# Editing a minibinder against BilA

The target was the ubiquitin-like domain of BilA, a bacterial ISG15-like protein from Collimonas sp.

Target sequence: IRATVHYLDKTETRDFAPGARIRAVKAHAVDVFHIPPKDAGEHVLQLCNSLERPASDTPLHTLADHNTCAVCFDLVPEKRIEG

Starting binder sequence: MSKAEVRAEFERRFRAFMAAYRRHGRDASRFSAGEMAEMRALAEFGVRNEHLFTDRQEIEFNAMYGIWKASQ

Computed backbone of the complex, before any changes:
Amino acid sequence: IRATVHYLDKTETRDFAPGARIRAVKAHAVDVFHIPPKDAGEHVLQLCNSLERPASDTPLHTLADHNTCAVCFDLVPEKRIEG
Amino acid sequence: MSKAEVRAEFERRFRAFMAAYRRHGRDASRFSAGEMAEMRALAEFGVRNEHLFTDRQEIEFNAMYGIWKASQ
């Protein structure tokens, strides 16, 4: 499954295993965008052109387009939960 | 194989994969035929067993999976 993540003006696209879940995509995005570990927990993946924020254990195959096997995310701050 | 045996096998094989990957300067195109065969075999093992991995192992497996797919 090909996942694309947008963060600020950056974009990362990568293939993930058939059983991959949101947490694997976030871990990759945090790493490739050089987000400090302390700030990683304050970010969440949001579906592109949507307000939907699937849970970290959501399988990508439930979100991906059947024809392209692709899914798009924005990595955004989770401001409502910051305490 | 039990869940514990699957997790232990993945840990051992992933450590070996990462050692090879680092040895080649994080460039899987430089892998020997044996290293390439193991990378493919580990990818297949992970696809079959990912549902049994810990959360950390899932992240590790998908990192290796991405490297393998990029080498295809």

Every structure and outcome here was computed, and none was measured in an assay.

## Trial 1: F14L/T54S

F14L/T54S probably left the binder holding the target about as tightly, according to the prediction. Neither position 14 in helix 1 nor loop position 54 made a steady contact, before or after. Elsewhere the binder traded contacts: D55 and E58 lost their salt bridges to target R21, I59 replaced E58 against target R23, and the A63 backbone gained a hydrogen bond to target R14. Neither edit was kept.

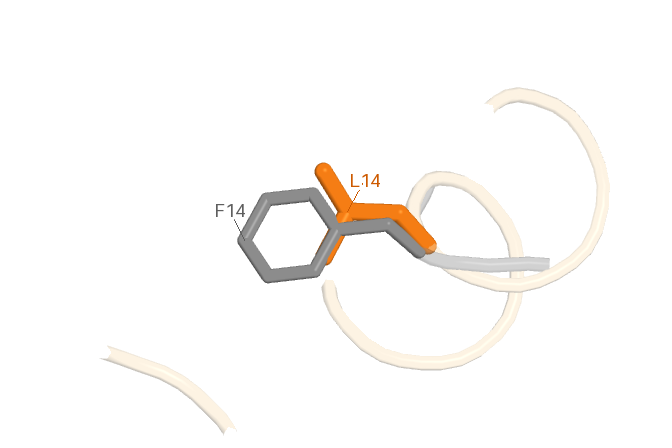
F14L, with no target residue close enough to draw; close-ups show old side chains in gray, new ones in orange and target residues in blue. Here and below, any dashes link polar atoms that lie close in one sampled model; a bond that most other predictions lack is treated as absent in the text.

## Trial 2: A33P

The A33P variant's predicted engagement with the target remained steady. This helix 2 position had no lasting contact as either alanine or proline. Proline often disrupts a helix, but it appeared to be tolerated here. The starting design remained the parent sequence.

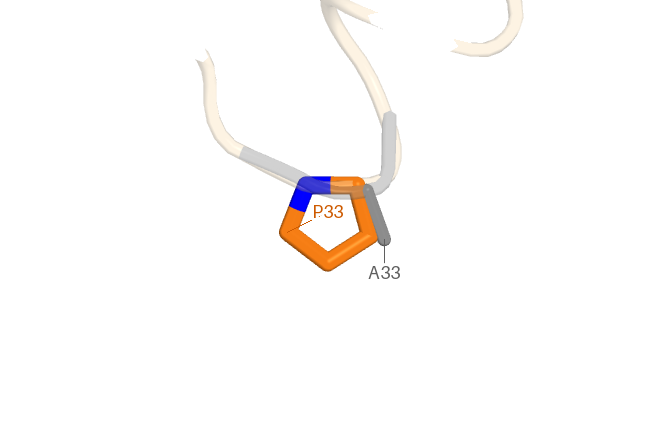
A33P, with no target residue near enough to show.

## Trial 3: F14L/E58D

When F14L/E58D was applied, modelled binding strengthened greatly. Binder position 14 still made no steady contact. In helix 3, E58 had lain against target R21 and R23, forming a salt bridge to R21 and a hydrogen bond to its backbone. D58 kept only the packing and hydrogen bond with R21, but the backbones of binder E50, F53 and T54 all gained hydrogen bonds to that arginine.

Aspartate is one methylene shorter than glutamate, which may have let target R21 settle against the binder's loop, though E58D was never tried alone. Both edits entered the parent sequence.

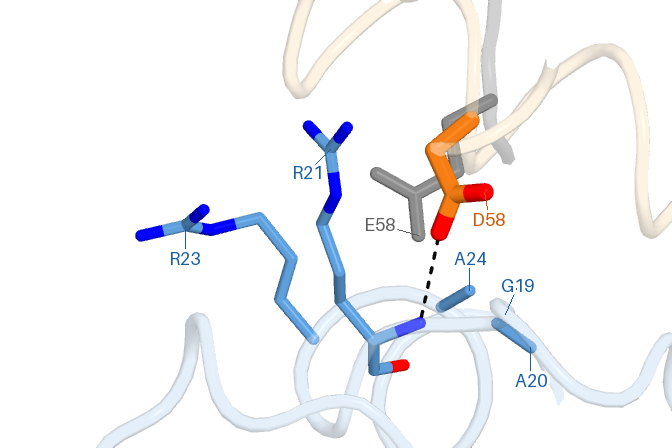
E58D beside target G19, A20, R21, R23 and A24.

## Trial 4: A63R

The A63R edit seemed to help predicted binding, and it was carried forward. This helix 3 position only grazed target R14, whether as alanine or arginine. The contacts did not explain the gain, and two arginines offered no obvious charge complementarity.

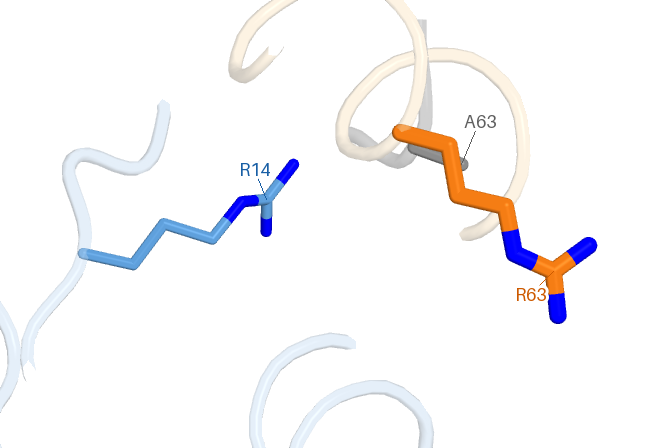
A63R next to target R14.

## Trial 5: G66S

Against the parent sequence, the G66S variant lost on predicted affinity and was dropped. G66 in helix 3 had just brushed target R14 and D15. Serine rested against R14, while binder N62 lost its contact with target A20. Even a small side chain may have been enough to shift the helix on the target's strand.

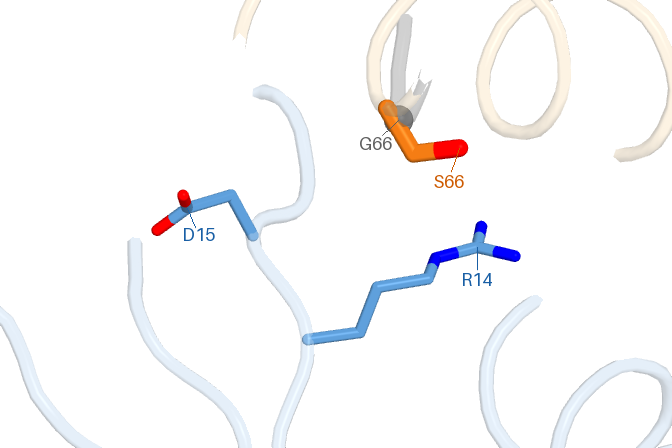
G66S with target R14 and D15.

## Trial 6: A28V/T54S/R56T

A28V/T54S/R56T probably left modelled binding about as tight as before. Binder positions 28, in a loop, and 56, in helix 3, had no stable contacts in either form. S54 preserved the hydrogen bond from T54 to target R21, presumably because that bond used the binder's backbone. The parent sequence stayed as it was.

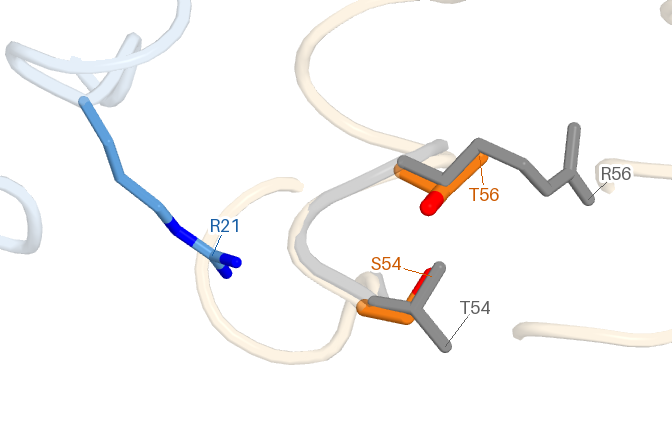
T54S and R56T, shown with target R21.

## Trial 7: A28V/T54S

The A28V/T54S variant's computed engagement was essentially level with that of the parent sequence. Again V28 found no steady partner, and the S54 backbone held target R21. Comparison with the previous trial suggested that R56T mattered little in this background. The pair was not retained.

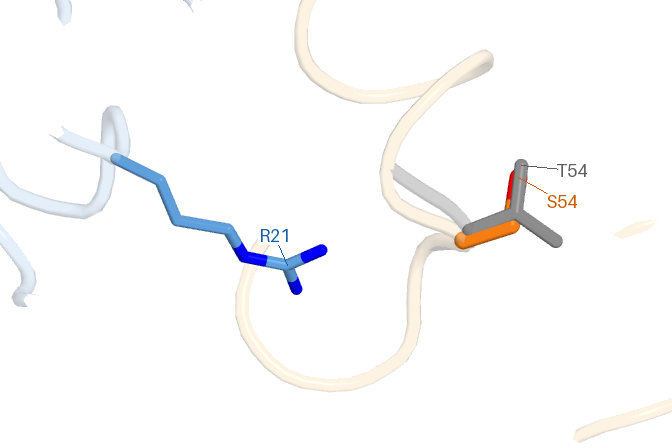
T54S beside target R21.

## Trial 8: G66D

With G66D applied, predicted binding weakened sharply, and the edit was discarded. Glycine had skimmed target R14 and D15, whereas the aspartate variant could not be placed on the target with confidence. Since serine had also hurt, limited room was a plausible common cause. Repulsion from target D15 may have added to the penalty for aspartate.

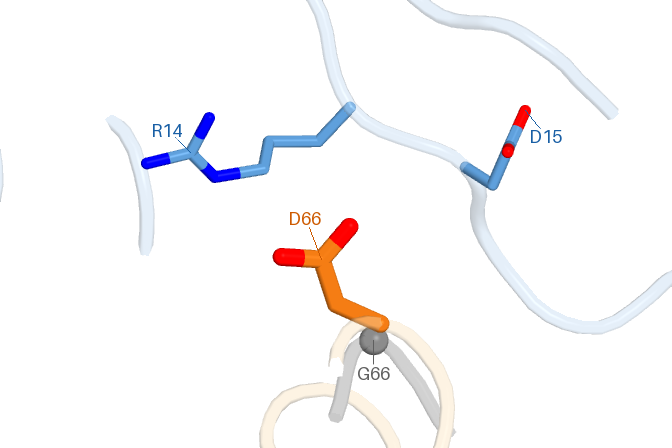
G66D with target R14 and D15.

## Trial 9: M18E/A28V/R56T

The M18E/A28V/R56T edits seemed to improve modelled binding, and all three joined the parent sequence. None of these binder positions touched the target consistently before or after, so the contacts gave no explanation. M18E in helix 1 was the only edit not already seen in a neutral variant, but its own effect could not be separated from that of the combination.

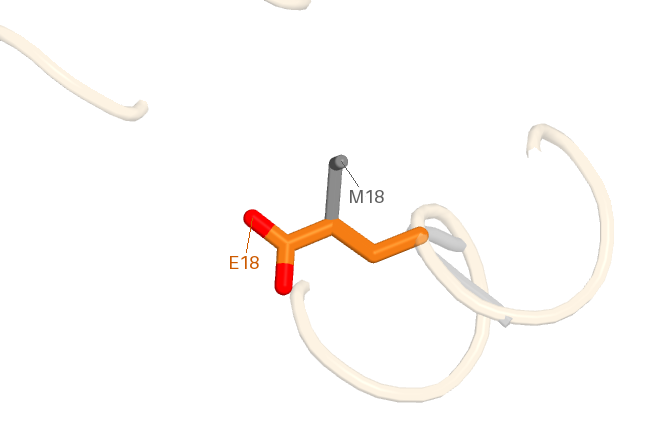
M18E, with no target residue within drawing range.

## Trial 10: F53E/D58T/I59M

Against the parent sequence, F53E/D58T/I59M lost heavily on predicted affinity and was set aside. The F53 backbone and D58 had both hydrogen-bonded to target R21, while I59 had covered target A24 and A27. The variant had no reliable binding pose. Disturbing both the arginine site and its nonpolar neighbour could account for that, but no single edit could be blamed.

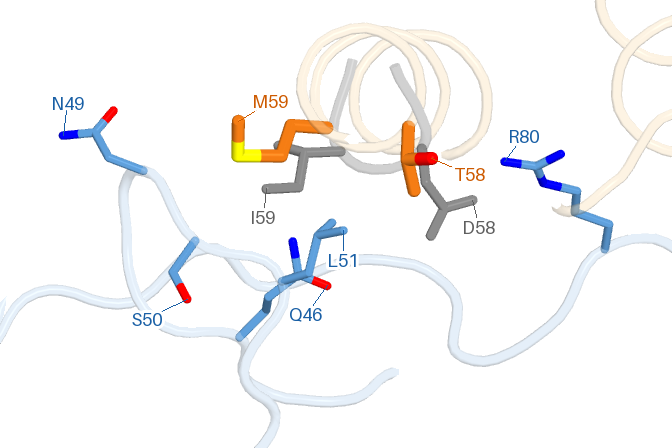
I59M and D58T, with the old binder laid onto the new pose near target Q46, N49, S50, L51 and R80.

## Trial 11: E50V/H51D

E50V/H51D probably left the binder far more loosely bound, by the prediction, and was not kept. In helix 2, E50 had hydrogen-bonded to the backbone of target G19 and A20 and, through its own backbone, to target R21. Binder H51 had only glanced off that arginine. No trustworthy placement emerged after the edits. Valine cannot make side-chain hydrogen bonds, and aspartate is a poor helix former, so either edit could have contributed.

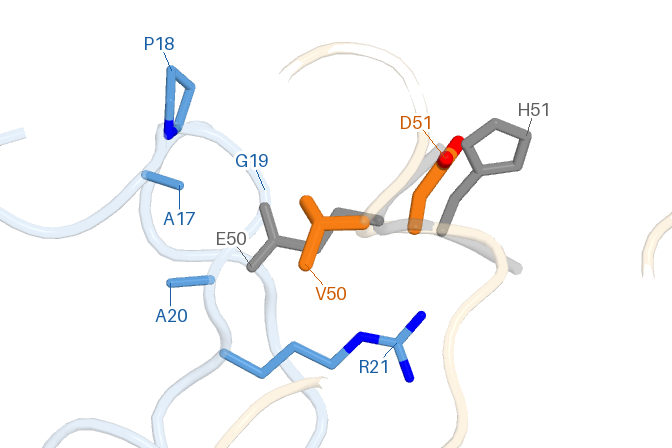
E50V and H51D with target A17, P18, G19, A20 and R21.

## Trial 12: D58E/N62Q

The D58E/N62Q variant's predicted engagement faded greatly, leaving the parent sequence in place. E58 recovered its salt bridge to target R21. Q62, also in helix 3, kept the contacts of N62 and added packing against target A17 and A24. However, binder E50 lost its hydrogen bonds to target G19, A20 and R21. Each edit added a methylene, and the extra length may have held helix 2 away, at a cost the new contacts did not repay.

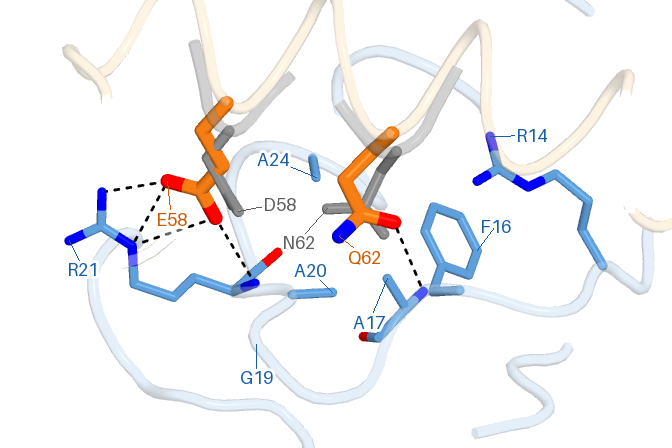
N62Q and D58E among target R14, F16, A17, G19, A20, R21 and A24.

## Trial 13: F53N/D58Q/K69R

When F53N/D58Q/K69R was applied, computed binding fell steeply, and the edits were rejected. Binder F53 and D58 had held target R21, and K69 in helix 3 had leaned on target D15. The new pose was too uncertain to interpret. A longer, uncharged side chain at position 58 might have upset the arginine site, although the other edits could also have been responsible.

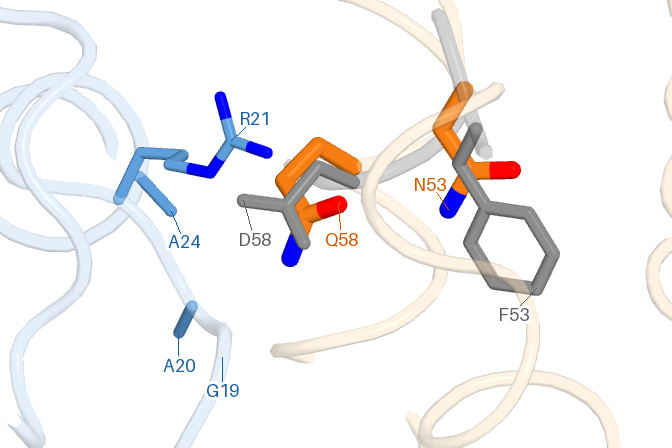
D58Q and F53N with target G19, A20, R21 and A24.

## Trial 14: V47S/I59Y

The V47S/I59Y edits seemed to hurt predicted binding badly and were not adopted. V47 in helix 2 had sat against target P18, whereas serine scarcely reached target A17. Tyrosine at binder position 59 kept the contact with target A27 but lost A24, and the T54 backbone released target R21. Serine was perhaps too polar for the proline ring, or tyrosine too bulky for the alanine patch.

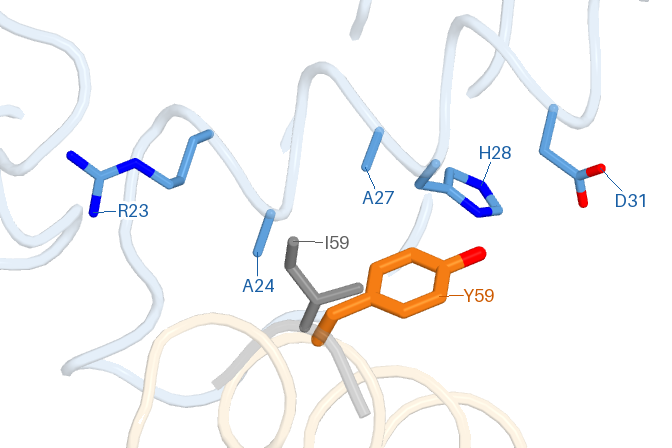
I59Y facing target R23, A24, A27, H28 and D31.

## The final design

The best design came from trial 9 and carried F14L/M18E/A28V/R56T/E58D/A63R. It was predicted to bind far better than the start, with a confidently modelled interface.

Final binder sequence: MSKAEVRAEFERRLRAFEAAYRRHGRDVSRFSAGEMAEMRALAEFGVRNEHLFTDTQDIEFNRMYGIWKASQ

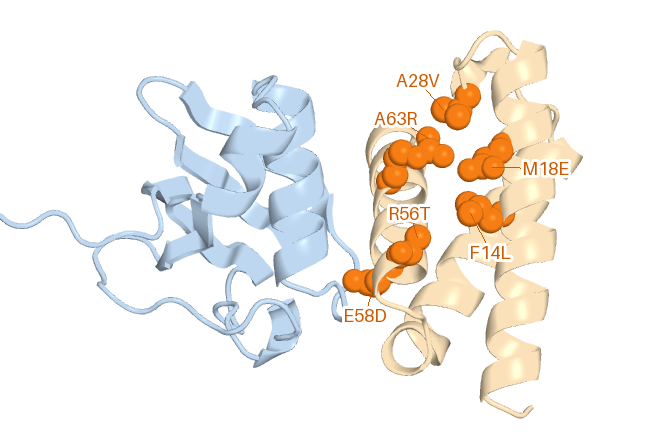
The final complex, with the target pale blue, the binder pale orange and side chains that differ from the start as orange spheres.

## What BilA wanted from a binder

The predictions favored a binder that surrounded target R21 with hydrogen bonds from the backbones of E50, F53 and T54. Acidic binder side chains completed the site: a short D58 reached the backbone of target R21, E50 reached that of target G19 and A20, and D55 formed salt bridges with target R21 and R23.

Around this site, the favored design set medium-sized nonpolar side chains on small target residues, with V47 on P18 and I59 on A24 and A27. Further along helix 3, a compact N62 hydrogen-bonded to target R14 and A17, while the aromatic F61 and Y65 and the long K69 covered target D15 to A17. Arginine was preferred to alanine at binder position 63, for unclear reasons, and glycine to serine or aspartate at 66.

The predictions argued against lengthening binder positions 58 and 62 together, and against the combinations that replaced E50, D58 or the V47 and I59 pair. An extra salt bridge appeared to be worth less than an intact backbone network around target R21.